Biochemist: The target is a WhiB family transcriptional regulator from Rhodococcus, possibly just one domain of it.

Target sequence: MNPENIPSIADHPNFRLASCRQVDPQTADEYWHPQRYNSAVAKMARRICQGCVILDDCRTYALKTLPEHGIWGGLDPHQIEQAAGYGGQGA

Starting nanobody, numbered sequentially along the chain: QVQLVESGGGLVQSGDSLRLSCTASGRTSSIDVMGWYRQAPGKRRELVADITDDDVPDYADSVKGRFTISRDNTKDTVYLQMNSLKPEDTAVYYCNAFSLEYVSSYWGKGTQVTVSS

Predicted complex (target, then binder):
Amino acid sequence: MNPENIPSIADHPNFRLASCRQVDPQTADEYWHPQRYNSAVAKMARRICQGCVILDDCRTYALKTLPEHGIWGGLDPHQIEQAAGYGGQGA
Amino acid sequence: QVQLVESGGGLVQSGDSLRLSCTASGRTSSIDVMGWYRQAPGKRRELVADITDDDVPDYADSVKGRFTISRDNTKDTVYLQMNSLKPEDTAVYYCNAFSLEYVSSYWGKGTQVTVSS
């Protein structure tokens, strides 16, 4: 798959309502781009994502683009790679 | 709605110990994560240690085996026991707390730790 053909999640019509967009920029950076993925802040970010209005679309975006950093769709990069390795499953 | 006050910083010699405390006040019933960051001049802020509300800690590799984070939920206080201090531990140490209820984090003003050789 060519990731360059995948629309940015920032173009999603409800992106401004995403849970990670509801905090100040410093908190967003520390929690959704955590220094360590087993930290309490990373666990909290994944928990908050579970209530996000665009969770499924964000997760689908992550599975298609394989971001190397950050928490996307409630998943860290290792979880994203594991889920994508099961055959690129659809929604 | 939540205020964080750090204490316990100071000037010590290499090999000494210090214990930092951070107490939350105000509307503290919903604090879910507490932790310690540090920042030395000219460096990026580092997450030193944090802890969940059910006492699961995490540590930076640079402090494992020397530092211990703990939490007293009855006092809304987090502690950082810092043993075998080194000059490279010199930094301003900041307390952070997150409330899921308010979808917000809170930061203390910081406490200076200086470790001389």

Where is the site?

Structural biologist: It spans the target's helical residues Thr27, Tyr31, Ala40, Lys43, Met44, Arg47 and Ile48 and a loop carrying Arg36, Asn38 and Ser39. All structures and binding effects here are computed estimates, not measurements.

Biochemist: In the nanobody, Ile51→Gln + Asp58→Asn + Ser105→Asn: good idea or bad?

Structural biologist: Bad; predicted binding drops sharply, with no reliable pose. Originally, Ile51 grazes the target's Ala40, Asp58 forms a salt bridge with its Arg36, and Ser105 hydrogen-bonds to its Thr27. The three effects can't be separated.

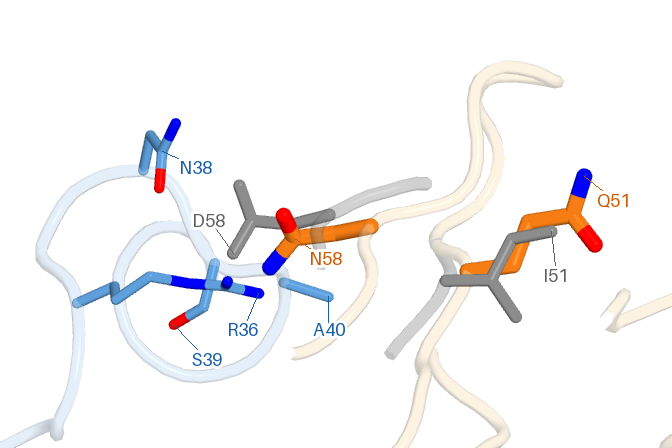
Asp58→Asn and Ile51→Gln near Arg36, Asn38, Ser39 and Ala40, with old side chains gray, new ones orange and target residues blue. Throughout, dashed lines are the polar contacts of just the one model drawn; the text follows the consensus of the predictions, so the two can differ.

Biochemist: Could Asp58→Glu alone weaken the interaction?

Structural biologist: Yes, it likely weakens it greatly, leaving the placement uncertain. This CDR2 aspartate pairs with the target's Arg36 and rests against Asn38 and Ser39. Glutamate keeps the charge, so its extra length may be awkward in this design.

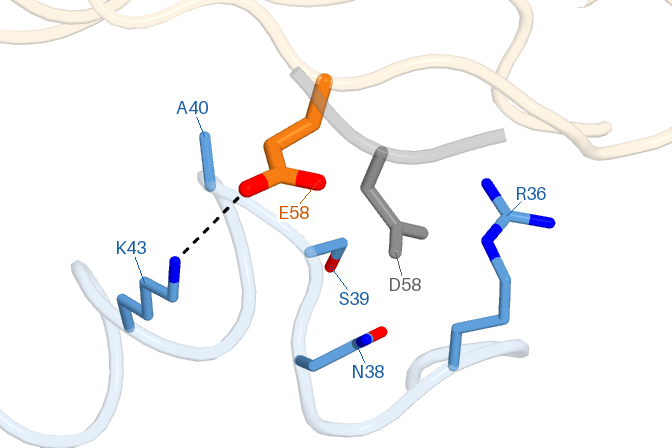
Asp58→Glu beside the target's Arg36, Asn38 and Ser39.

Biochemist: What's Asp32→Pro + Asp50→Asn + Ile51→Asn likely to do?

Structural biologist: Likely diminish binding severely; no convincing complex emerges. Asp32 in CDR1 normally touches the target's Met44, while Asp50 in CDR2 hydrogen-bonds to the backbone of its Ala40 and Val41. Asparagine could weaken those bonds, though either companion mutation might be responsible.

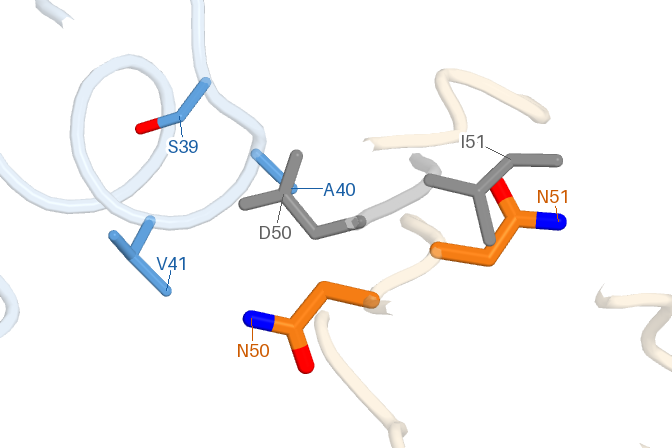
Asp50→Asn and Ile51→Asn near the target's Ser39, Ala40 and Val41.

Biochemist: Should Asp50→Leu bind worse than the best design so far?

Structural biologist: Yes, it's predicted to be far worse, without a dependable pose. A carboxylate suits exposed backbone NH groups near the start of a helix, and leucine cannot accept their hydrogen bonds.

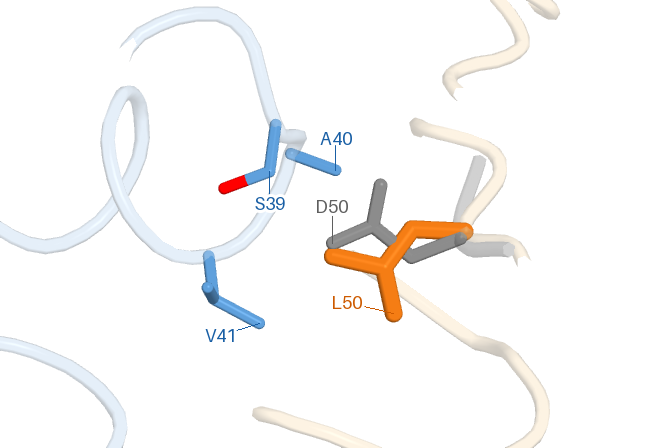
Asp50→Leu, laid onto the earlier pose, by the target's Ser39, Ala40 and Val41.

Biochemist: Is Asp58→Tyr a good idea?

Structural biologist: No; predicted binding collapses and the pose becomes uncertain. Tyrosine gives up the salt bridge to the target's Arg36, and its ring may crowd that loop.

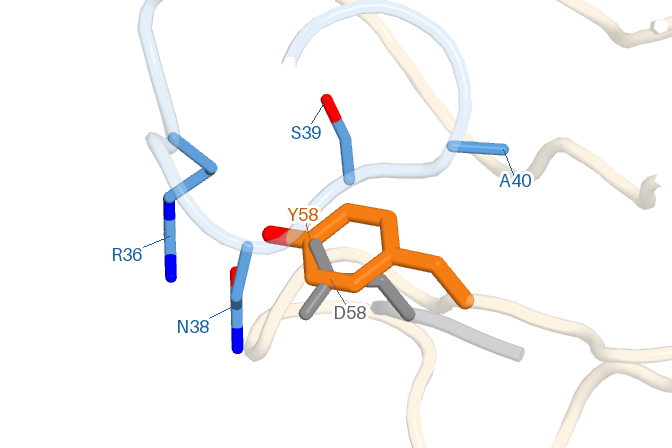
Asp58→Tyr beside the target's Arg36, Asn38 and Ser39.

Biochemist: Could Thr52→Asp weaken binding?

Structural biologist: Unlikely; it should strengthen it. Threonine in CDR2 contacts only the target's Ala40. Aspartate keeps that contact and adds a salt bridge to Lys43, which probably explains the gain. This becomes the best design so far.

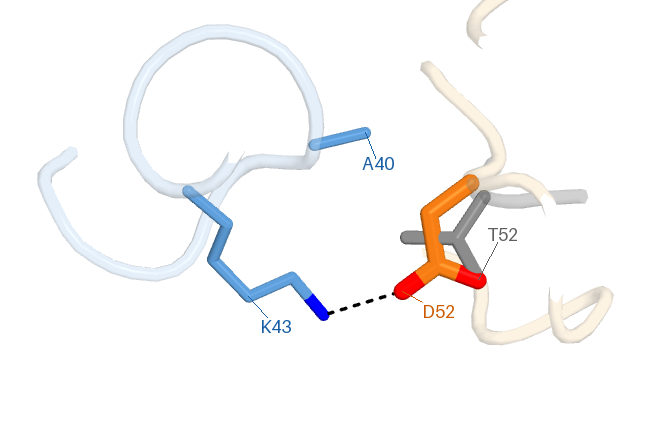
Thr52→Asp with the target's Ala40 and Lys43.

Biochemist: What should Ile51→Met + Asp58→Leu + Phe98→Leu do?

Structural biologist: Likely cut binding drastically, with no trustworthy pose. Phe98 in CDR3 lies against the target's Thr27, Tyr31, Met44 and Ile48, a patch leucine may fill less well. Position 58 also loses its polar group, so the blame is unclear.

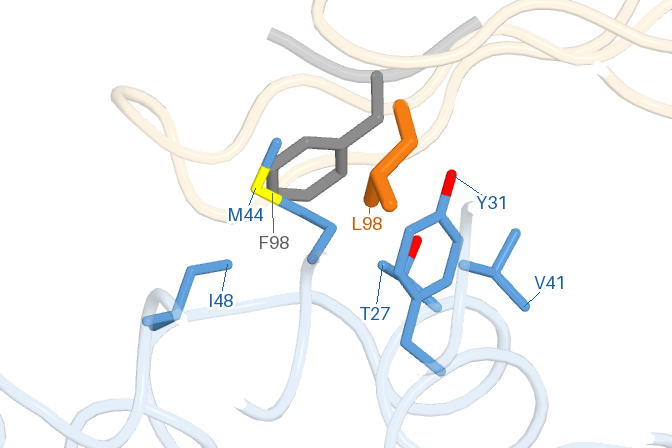
Phe98→Leu, laid onto the earlier pose, among the target's Thr27, Tyr31, Met44 and Ile48.

Biochemist: Should Met34→Thr bind worse?

Structural biologist: No, about the same in the prediction. Neither side chain at this CDR1 position steadily touches the target. The nanobody's Val103 gains contact with the target's Gln22, without evident benefit, and Met34 stays.

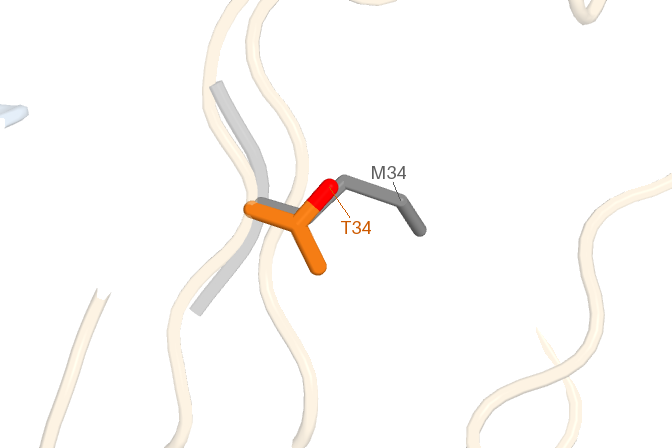
Met34→Thr, with no target residue close enough to draw.

Biochemist: Asn96→Trp: good or bad?

Structural biologist: Bad; expected affinity plunges, and the nanobody finds no clear position. Asn96 in CDR3 hydrogen-bonds to the target's Tyr31. Tryptophan probably breaks that bond and overfills the space.

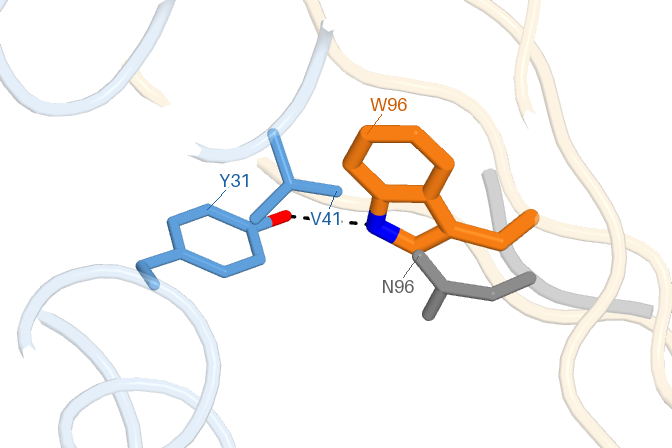
Asn96→Trp near the target's Tyr31 and Val41.

Biochemist: Could Ser105→Gly weaken the interaction?

Structural biologist: Unlikely; it should improve it. This CDR3 position loses its hydrogen bond to the target's Thr27, but the nanobody's framework Trp107 forms one instead. Asn96 now nestles against the target's Tyr31 and Phe98 reaches its Val23, although Asp58 loses touch with Asn38. Removing the side chain seemingly lets the neighbours settle closer. Gly105 is carried forward with Asp52.

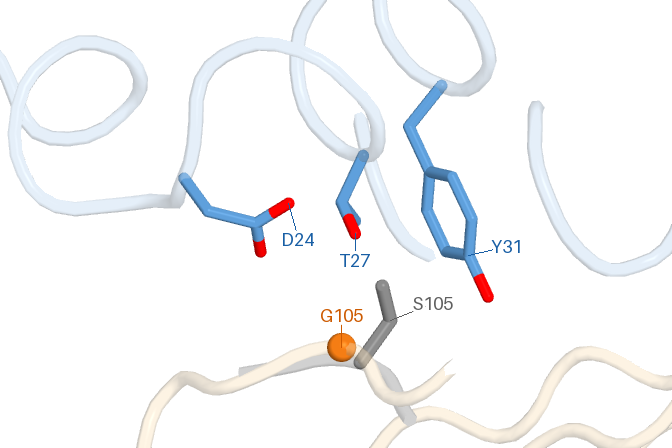
Ser105→Gly near the target's Asp24, Thr27 and Tyr31.

Biochemist: What's Ile51→Val likely to do?

Structural biologist: Likely nothing. Both side chains only brush the target's Ala40, so trimming a carbon changes little. Ile51 stays.

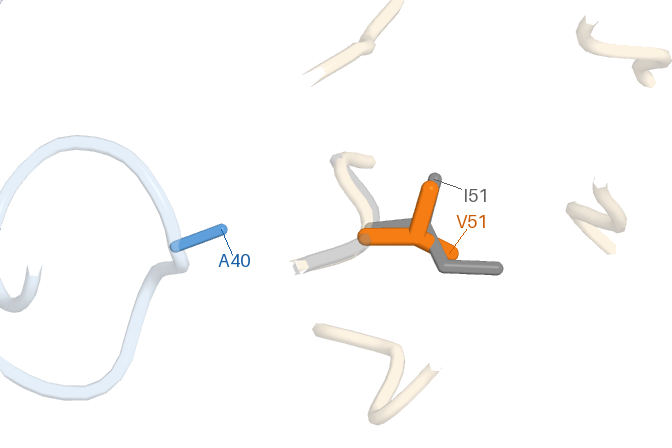
Ile51→Val beside the target's Ala40.

Biochemist: Should Val33→Leu + Ile51→Val + Asp52→Phe bind worse?

Structural biologist: Yes, much worse by prediction. Phe52 moves against the target's Met44 and forfeits the Lys43 salt bridge, while the nanobody's Asp32 loses its Met44 contact. Leu33 adds the target's Val41 to its Ala40 and Met44 contacts. Val51 is neutral alone, so suspicion falls on the other two.

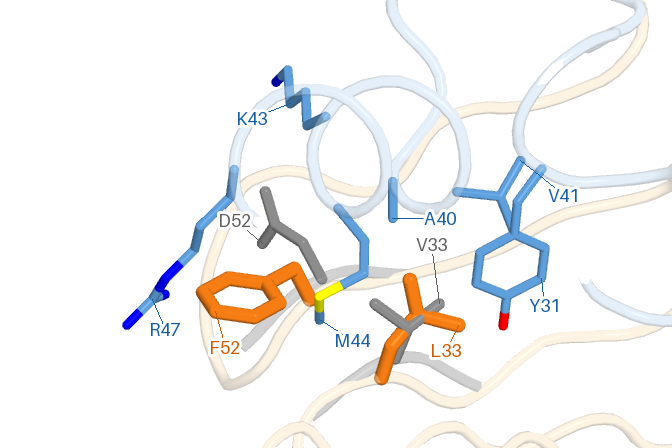
Val33→Leu and Asp52→Phe near the target's Ala40, Val41, Lys43 and Met44.

Biochemist: Val56→Phe + Asp58→Glu + Val103→Tyr: good idea or bad?

Structural biologist: Neither, really; predicted binding holds steady, and none is kept. Phe56, like valine, just skims the target's Lys43. Glu58 retains the Arg36 salt bridge, and Tyr103 turns a marginal contact into a broad one with the target's Ser19, Gln22, Val23 and Ile48. The nanobody's Asp52 loses contact with Ala40. Gains may offset losses, and Glu58's cost evidently depends on its surroundings.

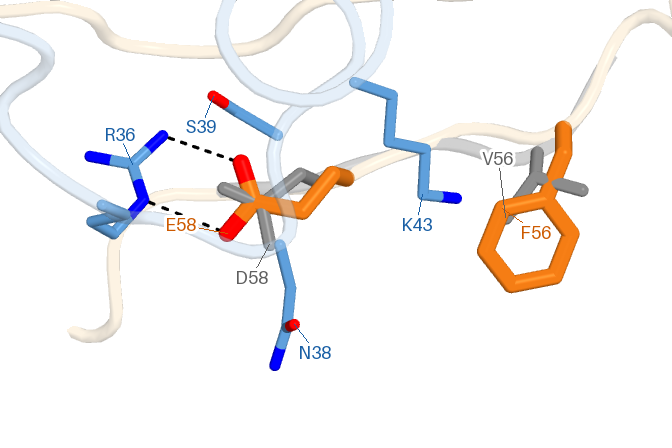
Asp58→Glu and Val56→Phe near the target's Arg36, Asn38, Ser39 and Lys43.

Biochemist: Could Phe98→Tyr weaken binding?

Structural biologist: Yes, likely by a lot, with no credible pose left. The ring sits among the target's Val23, Thr27, Tyr31, Met44 and Ile48. That largely hydrophobic pocket may offer neither room nor a partner for a hydroxyl.

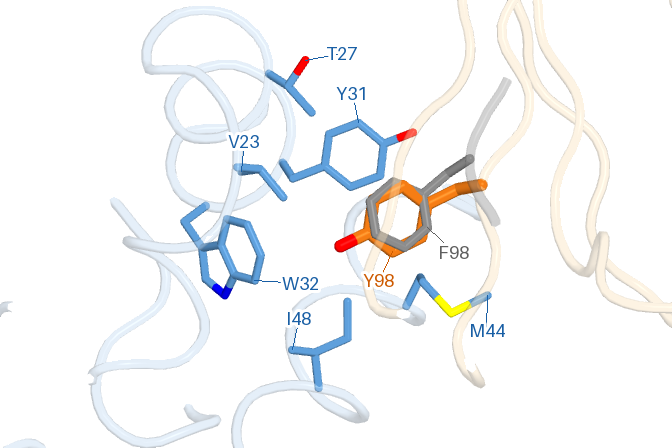
Phe98→Tyr among the target's Val23, Thr27, Tyr31, Met44 and Ile48.

Biochemist: What's Gly105→Thr likely to do?

Structural biologist: Likely reduce binding substantially. Threonine presses on the target's Thr27, which glycine hardly reaches, but the nanobody's Asn96 loses its hold on Tyr31 and its Tyr37 leaves the target's Glu30. As with serine, a side chain here may act as a wedge.

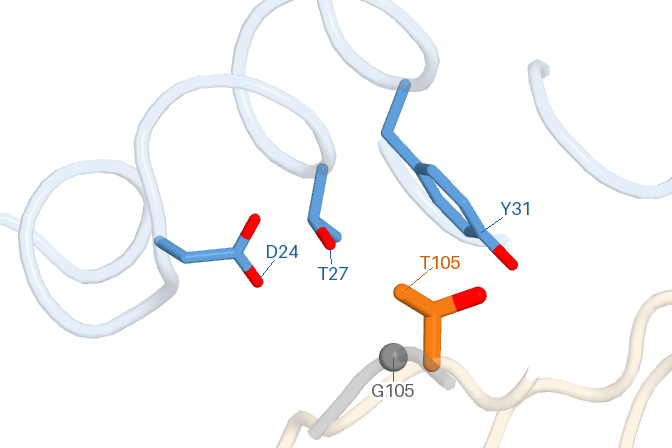
Gly105→Thr near the target's Asp24, Thr27 and Tyr31.

Biochemist: Should Asp32→Asn + Asp58→Asn + Leu100→Glu bind worse?

Structural biologist: No, it should bind better, and it becomes the best design so far. Asn32 still touches the target's Met44. Asn58 trades the salt bridge for hydrogen bonds to Arg36 and to Asn38, including its backbone. Glu100 in CDR3 keeps leucine's contacts with the target's Met44, Arg47 and Ile48 while adding a salt bridge to Arg47. No single mutation can take the credit, especially as Asn58 also appears in the unfavorable first round.

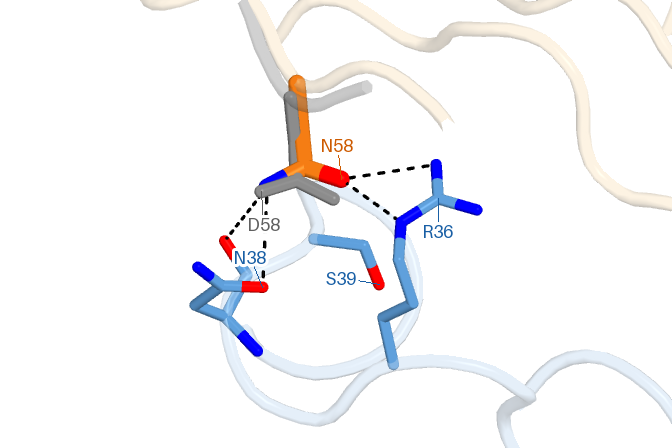
Asp58→Asn with the target's Arg36, Asn38 and Ser39.

Biochemist: Is Asn96→Phe + Glu100→Trp + Val103→Leu a good idea?

Structural biologist: No; modelled binding falls steeply, and the pose is unresolved. The side chains that bond to the target's Tyr31 and Arg47 are both replaced, as is the valine touching its Ile48. A ring at 96 recalls the tryptophan result, but isn't isolated here.

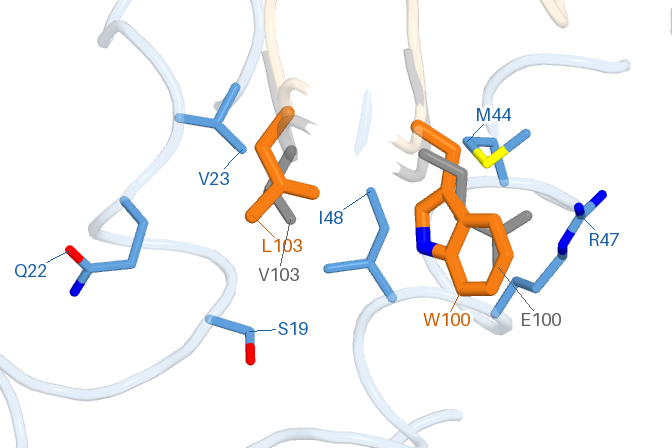
Glu100→Trp and Val103→Leu near the target's Val23, Met44, Arg47 and Ile48.

Biochemist: Could Asp50→Leu + Asn58→Ile + Asn96→Lys weaken the interaction?

Structural biologist: Yes, probably severely; no placement is convincing. All three original side chains hydrogen-bond to the target: Asp50 to the Ala40 and Val41 backbone, Asn58 to Arg36 and Asn38, and Asn96 to Tyr31. Leu50 alone is already damaging in the earlier prediction.

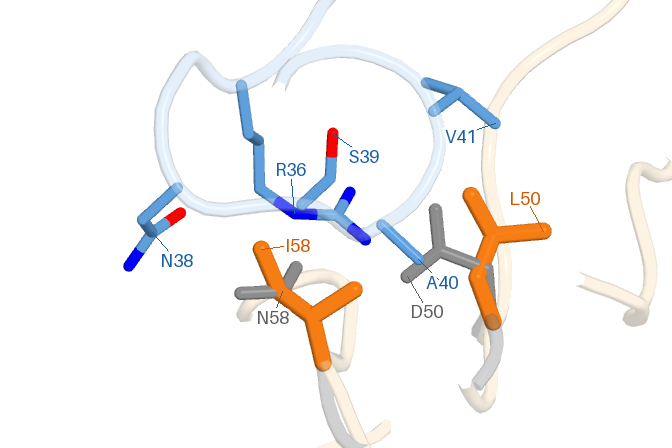
Asn58→Ile and Asp50→Leu, laid onto the earlier pose, along the target's Arg36 and Asn38 to Val41.

Biochemist: Which design comes out best overall?

Structural biologist: The one with Asp32→Asn + Thr52→Asp + Asp58→Asn + Leu100→Glu + Ser105→Gly. It has a confidently modelled interface and is predicted to bind far better than the start.

Final sequence: QVQLVESGGGLVQSGDSLRLSCTASGRTSSINVMGWYRQAPGKRRELVADIDDDDVPNYADSVKGRFTISRDNTKDTVYLQMNSLKPEDTAVYYCNAFSEEYVSGYWGKGTQVTVSS

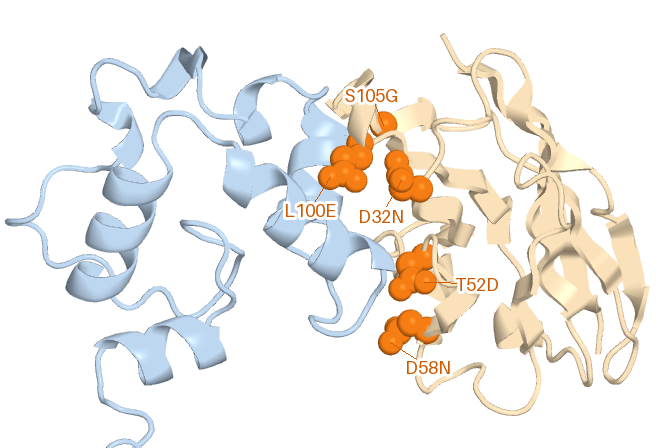
The final complex, target pale blue and nanobody pale orange, with mutated side chains as orange spheres.

Biochemist: So what does this target want from a binder?

Structural biologist: The predictions favor a hydrophobic core ringed by well-fitted polar groups. Phe98 fills the patch around the target's Met44 and Ile48, Asp50 meets the Ala40 and Val41 backbone, and Asn96 bonds to Tyr31. Acidic side chains suit the target's basic residues: Asp52 for Lys43, and Asp53 and probably Glu100 for Arg47. Position 58 does best with a short polar side chain facing Arg36, and 105 with glycine. The nanobody's framework contributes too, with the backbone of Arg45 and Leu47 bonding to the target's loop and Trp107 to its Thr27.

The predictions argue against hydrophobic replacements at 50 and 58, bulk at 96 or 105, and a hydroxyl on the ring at 98.